# Editing a minibinder against an anti-sigma factor antagonist

Let's begin with a single leucine. It sits on a helix of our target, an anti-sigma factor antagonist from Leptolyngbyaceae, and two helices of a 67-residue minibinder close around it. Every structure we discuss is predicted, and every effect reflects a computed assessment of the interface, with nothing measured.

Here is the target: MVSANTTVQVLTPSGILDGTQAEEIRSQVDHALSAGATTLLMDLKDTTFVDSSGLGTLVSVLKKLRAQGGDMFVCSINPQVKMLFELTSMDQVFQIFKDREAFEISQ

And here is the starting binder: SKLEDLARRVKEELPAFLKDMRPVIKALKENEGDGLELFLAVAKKYAGYWPLIAEFLKEKAKVEAAQ

A model of the two together, with the target as the first chain:
């Protein structure tokens, strides 16, 4: 994918990814898309936990990116978030990279 | 212990939740049309599961930090 690196937008939400962050995340996604981004990386290095509203937000972002021919990826989840994803099947929904470097190498 | 009780309760809910998530996962991977709606319906059906997981993971982290 020759041009993927020039069209990637990285978001780095912090704290608990829940319903209170949904509007800001959606606004950031809309801005990235209007600026030409086709790939979104959700870098969760500063995210301590995710609740059901936060997972719903991530799923809605994935759908929105794919509806426009793009994609969304996740990286840097801590052990609590990793277990949450496993207990909710979200590890089967999202492609998850160890960190941002691993994502960049894979592209 | 508190952690053991929480783990048992998660194990009791998990199989039904995972079963209901199967069509959600399929929809999200293969057909983008209604996967979000299906996810939200399962999330609502299992509204009690999310706080349970949250409490279990908090207690697990607390116990592990004390070691």
């Amino acid at each position: 994918m020759v041009s993927a690196n020039t069209t990637v937008q990285v978001l780095t939400p912090s704290g608990i990814l829940d319903g209170t962050q949904a509007e800001e995340i959606r606004s950031q996604v809309d801005h990235a898309l209007s600026a030409g981004a086709t790939t979104l990386l959700m870098d969760l290095k500063d995210t301590t936990f995710v609740d059901s509203s936060g997972l719903g937000t991530l799923v809605s972002v994935l759908k929105k990116l794919r509806a426009q021919g793009g994609d969304m990826f996740v990286c840097s989840i801590n052990p609590q978030v990793k277990m949450l994803f496993e207990l909710t099947s979200m590890d089967q929904v999202f492609q998850i990279f160890k960190d941002r470097e691993a994502f960049e190498i894979s592209q | 212990s508190k952690l053991e009780d929480l783990a048992r309760r998660v194990k009791e809910e998990l199989p039904a939740f995972l079963k209901d998530m199967r069509p959600v996962i399929k929809a999200l991977k293969e057909n983008e049309g209604d996967g979000l709606e299906l996810f939200l319906a399962v999330a609502k059906k299992y509204a009690g599961y999310w706080p349970l997981i949250a409490e279990f993971l908090k207690e697990k982290a607390k116990v592990e930090a004390a070691q």

That leucine is the target's Leu87. The binder's first helix runs past it toward target Gln92, the second covers target Leu55 through Ser60, and the third reaches from Leu87 to target Phe49. Each round edits the best binder so far, which we'll call the current lead.

## Leu14→Ile/Phe17→Gln/Ala54→Leu

We start with Leu14→Ile/Phe17→Gln/Ala54→Leu, and computed binding goes down sharply. The original side chains rest on target Leu87, Thr88 and Phe49, respectively. Trading an aromatic ring for a polar amide may cost packing, but the variant has no reliable placement for us to inspect.

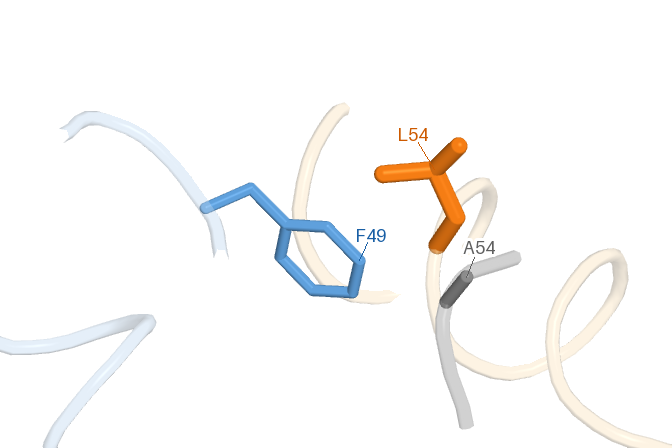
Ala54→Leu beside target Phe49, with the old side chain gray, the new one orange and target residues blue. Here and below, any dashes link polar atoms that lie close in one sampled model; the text counts only contacts that most of the models share.

## Val10→Ile/Phe17→His/Ile53→Asp

Val10→Ile/Phe17→His/Ile53→Asp is predicted to weaken binding greatly. In the current lead, Val10 grazes target Leu87, Ile53 lies against it, and Phe17 covers the neighboring threonine. A charged aspartate probably suits that greasy spot poorly, although the new arrangement is too uncertain to tell.

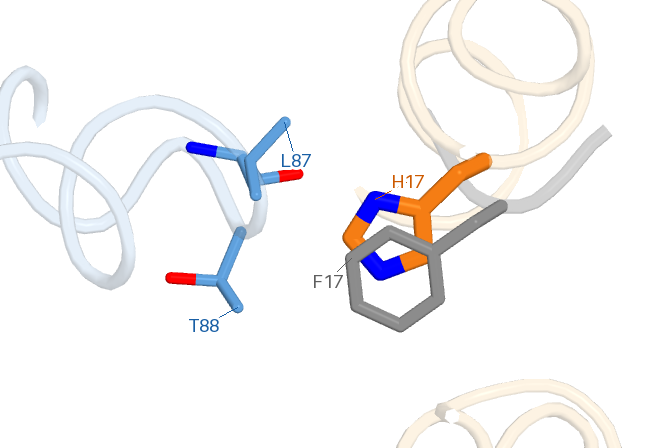
Phe17→His with target Leu87 and Thr88.

## Met21→His/Glu32→Ala/Leu57→Val

The calculation strongly disfavors Met21→His/Glu32→Ala/Leu57→Val. Binder position 21 trades packing on target Ser89 for a hydrogen bond to the Thr88 backbone, and the new loop alanine's backbone bonds to target Lys63. But the shorter valine loses Leu57's contacts with target Leu84 and Gln80, and binder Leu28 loses its bond to target Arg66. Apparently the gains don't cover the losses.

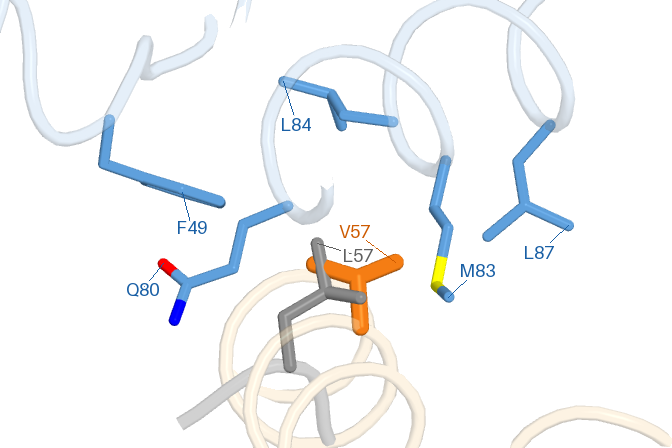
Leu57→Val among target Phe49, Gln80, Met83 and Leu84.

## Met21→Tyr/Leu36→Ile/Leu57→Tyr

Next comes Met21→Tyr/Leu36→Ile/Leu57→Tyr, predicted to destabilize the complex severely. All three helices change, including the second, where Leu36 meets target Val59 and Ser60. Tyrosine might crowd the hydrophobic patch that holds binder Leu57, but without a dependable structure that remains a guess.

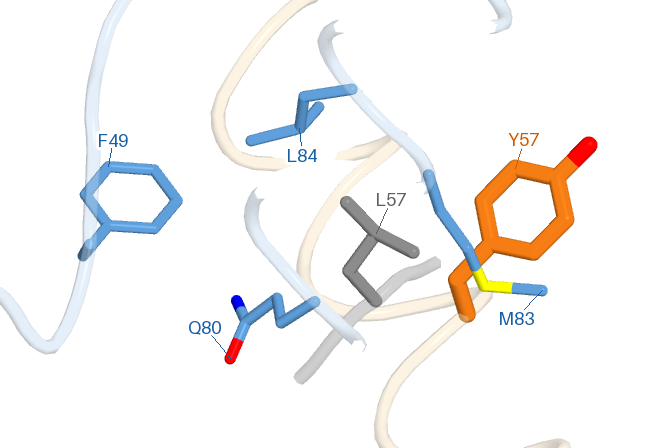
Leu57→Tyr with target Phe49, Gln80, Met83 and Leu84.

## Val10→Gly/Phe17→His/Ile25→Met

With Val10→Gly/Phe17→His/Ile25→Met, computed binding falls steeply. These all sit on the first helix, where Ile25 leans on target Ser89 and Gln92. Glycine could loosen the helix while histidine makes its face more polar, though no trustworthy pose emerges.

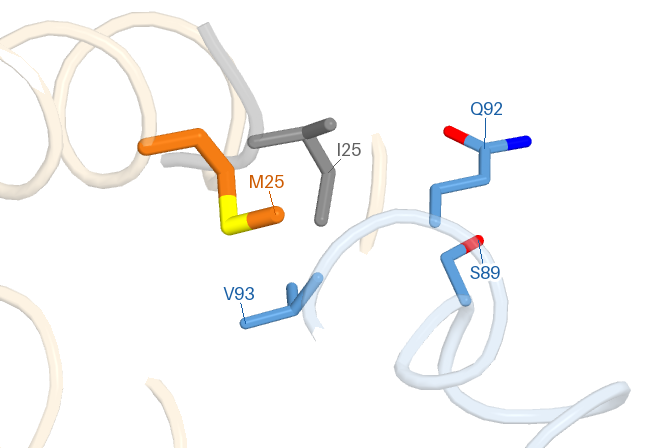
Ile25→Met near target Ser89, Gln92 and Val93.

## Met21→Trp/Glu32→Asp/Ala54→Ile

Met21→Trp/Glu32→Asp/Ala54→Ile is predicted to be deleterious. The tryptophan bonds to the target's Thr88 backbone, the isoleucine meets target Leu84 instead of Phe49, and the loop acid still has no steady partner. Elsewhere, hydrogen bonds to target Arg66 and Leu87 disappear, suggesting that the added bulk shifts the fit.

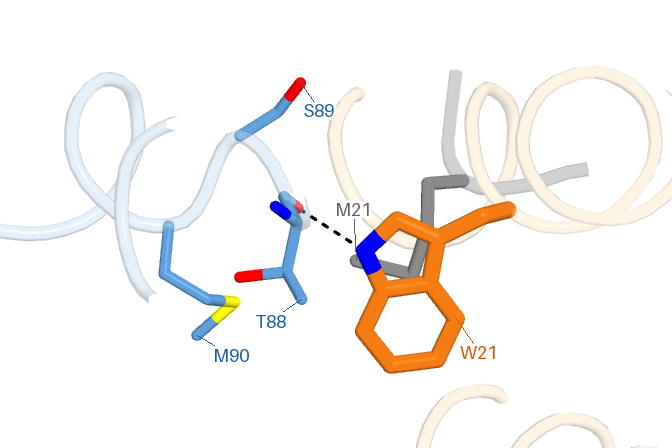
Met21→Trp alongside target Thr88, Ser89 and Met90.

## Leu36→His/Tyr49→Gln/Ala54→Met

Now take Leu36→His/Tyr49→Gln/Ala54→Met, which is predicted to weaken binding. Histidine keeps the contacts with target Val59 and Ser60, and methionine reaches target Asp51 as well as Phe49. Glutamine, perhaps too short, loses the tyrosine's hydrogen bond to the target's Leu87 backbone.

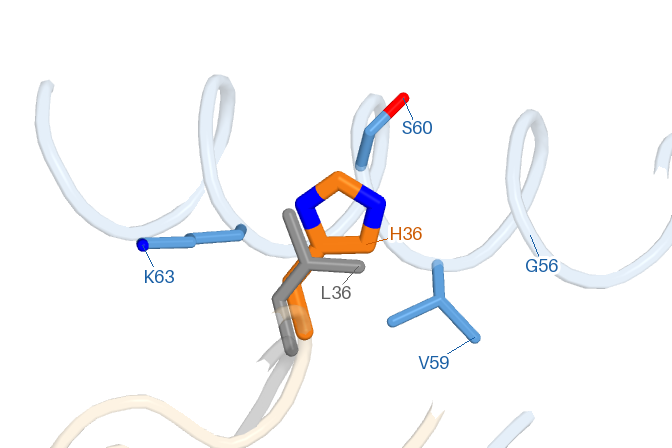
Leu36→His facing target Gly56, Val59, Ser60 and Lys63.

## Leu18→Ser/Glu32→Tyr/Phe39→Leu

Leu18→Ser/Glu32→Tyr/Phe39→Leu is heavily disfavored by the calculation. Binder Leu18 and Glu32 hardly engage the target, whereas Phe39 lies across target Leu55, Gly56 and Met90. Glycine leaves room for a broad ring that leucine may not replace, but the variant can't be placed reliably. The starting design remains the current lead.

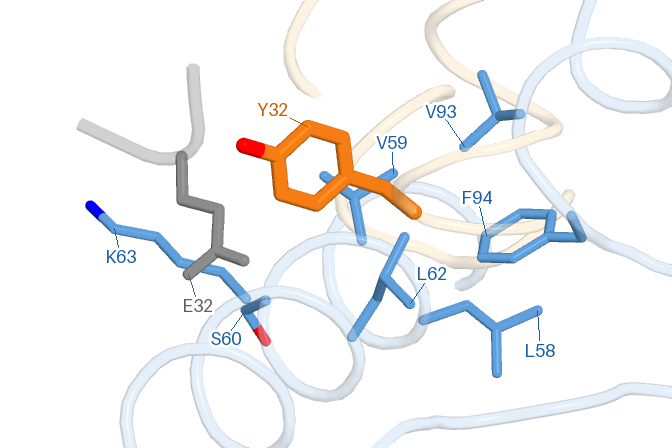
Glu32→Tyr laid onto the earlier design's pose, near target Val59, Lys63 and Val93.

## Ile25→Val/Asn31→Asp/Trp50→Phe

With Ile25→Val/Asn31→Asp/Trp50→Phe, computed binding goes up. Valine keeps target Gln92 while releasing Ser89, and phenylalanine covers target Ser52, Leu55 and Thr88 just as tryptophan does. In the loop, aspartate brushes target Lys63 and Arg66, where asparagine has no steady contact, and binder Leu28 also picks up Lys63. Charge attraction is a plausible contributor, though we can't separate the edits. All three carry forward into the current lead.

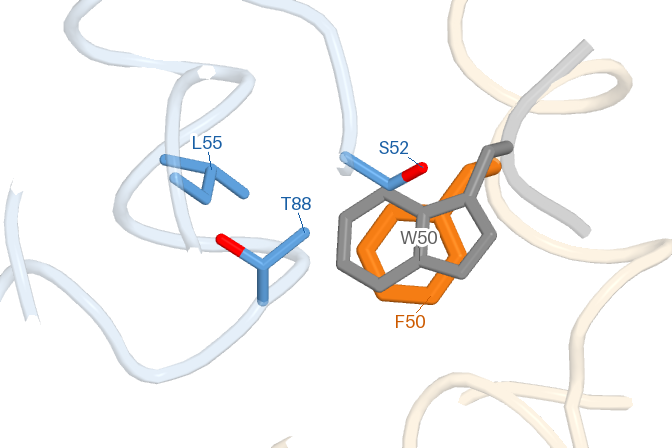
Trp50→Phe against target Ser52, Leu55 and Thr88.

## Met21→Asn/Asp31→Gln/Phe56→Ala

Met21→Asn/Asp31→Gln/Phe56→Ala is predicted to be highly deleterious. We remove the methionine on target Ser89, the new negative charge, and a ring covering target Met83 and Leu87. Any of these could matter, and the modelled complex is too uncertain to say which.

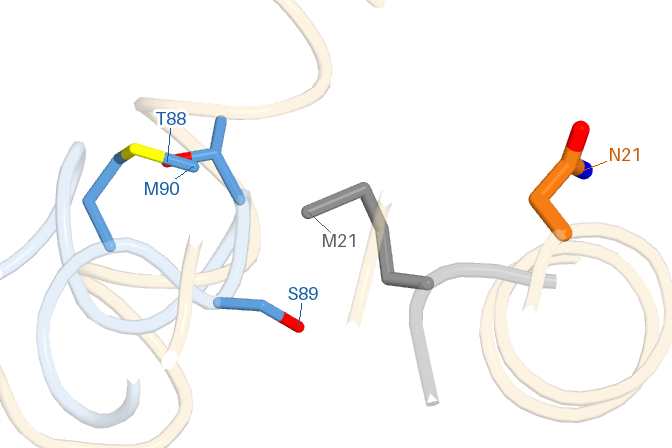
Met21→Asn superimposed on the earlier design's pose, with target Thr88, Ser89 and Met90.

## Val10→Ala/Phe39→Tyr/Phe50→Gly

Val10→Ala/Phe39→Tyr/Phe50→Gly sends computed binding far down. Tyrosine preserves the ring's packing and adds a hydrogen bond to the target's Ser52 backbone. However, alanine lets go of target Leu87, and glycine abandons target Leu55 and Thr88. The lost hydrophobic cover probably outweighs the added bond.

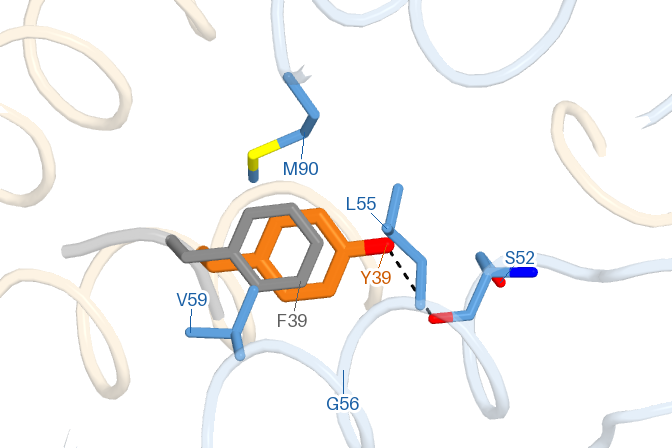
Phe39→Tyr with target Ser52, Leu55, Gly56 and Met90.

## Leu18→Met/Val25→Leu/Lys45→Arg

Our next round, Leu18→Met/Val25→Leu/Lys45→Arg, is predicted to be roughly neutral. Methionine settles onto target Leu87, leucine adds target Ser89, and arginine, like lysine, finds no steady partner. Meanwhile binder Phe56 loses target Met83. These conservative edits seem to balance out, and none is kept.

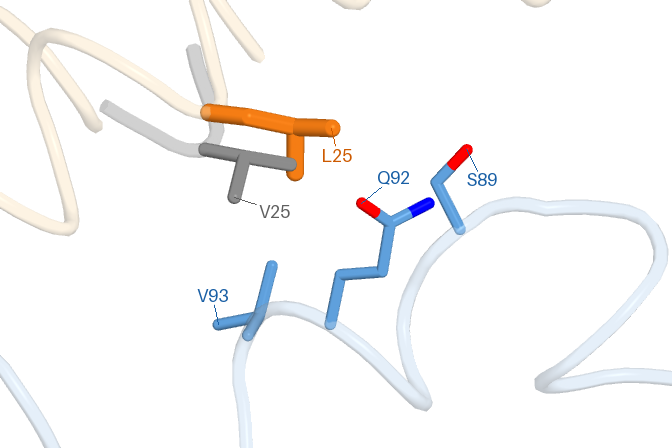
Val25→Leu beside target Ser89, Gln92 and Val93.

## Leu28→Lys/Leu36→Ala/Tyr49→Glu

Leu28→Lys/Leu36→Ala/Tyr49→Glu is predicted to destabilize the complex greatly. Binder Leu28 nestles among target Val59, Lys63 and Val93, near Arg66, so lysine would face both grease and like charges. The other edits trim a packing side chain and remove a hydrogen-bond donor. We're reasoning from the current lead here, since the variant's placement is unreliable.

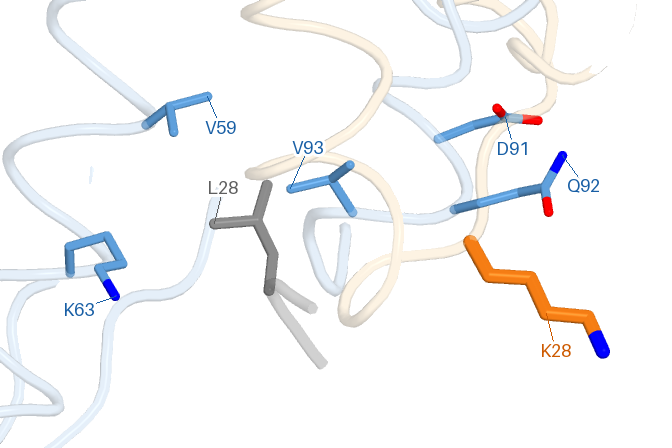
Leu28→Lys laid onto the earlier design's pose, among target Val59, Lys63 and Val93.

## Leu14→Gly/Gly33→Pro/Ala43→Arg

Leu14→Gly/Gly33→Pro/Ala43→Arg is predicted to strengthen binding. Where alanine makes no steady contact, the long arginine reaches from the second helix to target Ser52, touching it and bonding to its backbone. Proline, like the glycine it replaces, only skims target Lys63, but may stiffen the loop. Binder position 14 loses target Leu87, and binder Phe56 loses target Met83. Credit belongs to the set, which carries forward as the current lead.

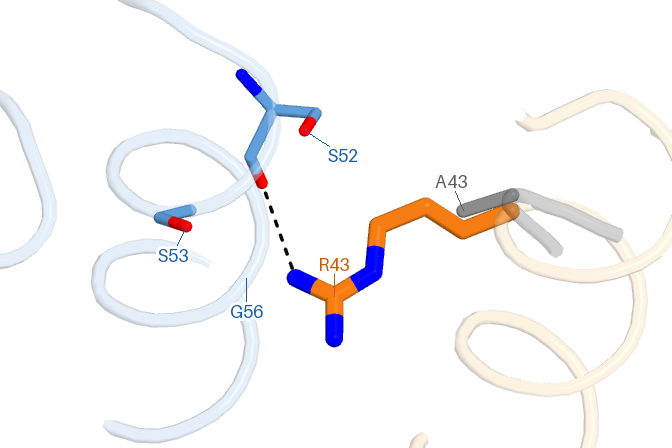
Ala43→Arg near target Ser52, Ser53 and Gly56.

## Phe17→Leu/Leu18→Ile/Ile53→Glu

The calculation strongly disfavors Phe17→Leu/Leu18→Ile/Ile53→Glu. Leucine loses the ring's contact with target Thr88, and binder position 18 stays peripheral. Glutamate still touches target Leu87, presumably at a cost for setting charge against hydrocarbon. Binder Tyr49 also loses its hydrogen bond.

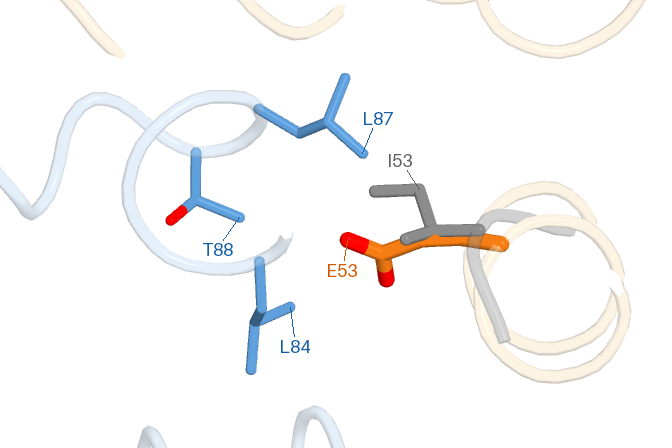
Ile53→Glu with target Leu84, Leu87 and Thr88.

## Met21→Thr/Glu32→Gln/Phe39→Gly

With Met21→Thr/Glu32→Gln/Phe39→Gly, computed binding drops sharply. Threonine forms a hydrogen bond to target Ser89, and glutamine keeps the backbone bond to target Lys63. But glycine gives up target Leu55, Gly56, Val59 and Met90, likely leaving a cavity, and binder Arg43 loses its hydrogen bond. The current lead stands.

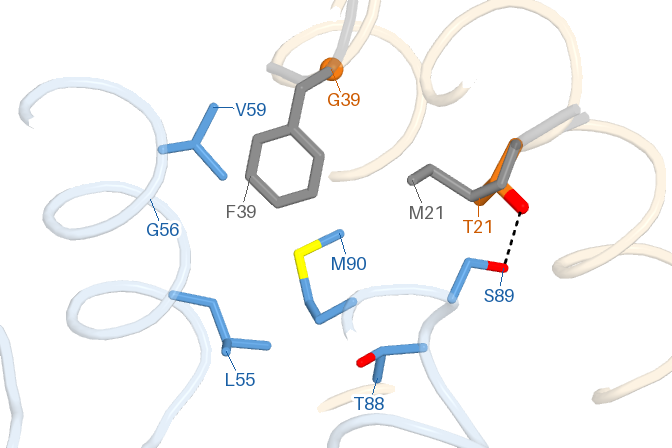
Phe39→Gly/Met21→Thr with target Leu55, Gly56, Val59, Ser89 and Met90.

## The resulting design and what the target asks for

Our best design combines Ile25→Val/Asn31→Asp/Trp50→Phe with Leu14→Gly/Gly33→Pro/Ala43→Arg. Its interface is confidently modelled, and its computed binding is far above that of the start.

Here is its sequence: SKLEDLARRVKEEGPAFLKDMRPVVKALKEDEPDGLELFLAVRKKYAGYFPLIAEFLKEKAKVEAAQ

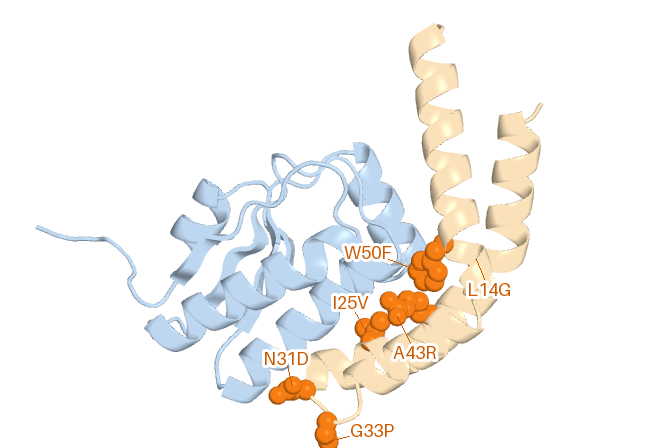
The whole final complex, with the target pale blue, the binder pale orange and side chains that differ from the start as orange spheres.

So what does this target want? Because the edits come in threes, each lesson about a single position is an inference. The predictions favor a hydrophobic center, with binder Phe39 over target Gly56, binder Phe17 on target Thr88, and an aromatic ring at binder position 50 against target Leu55. They favor aliphatic side chains around it: the binder's Leu28 and Leu36 on target Val59, its Ile53 on target Leu87, and its Leu57 on target Phe49, Met83 and Leu84. The preferred designs also keep Met21 and a small Ala54, while binder position 25 accepts isoleucine, valine or leucine.

At the rim, the predictions favor polar partners. Binder Asp31 forms a salt bridge with target Lys63, while binder Arg43 and Tyr49 bond to the target backbone at Ser52 and Leu87.

They disfavor combinations that shrink the central phenylalanines, put charge at binder positions 28 or 53, or give up hydrophobic packing in exchange for a hydrogen bond.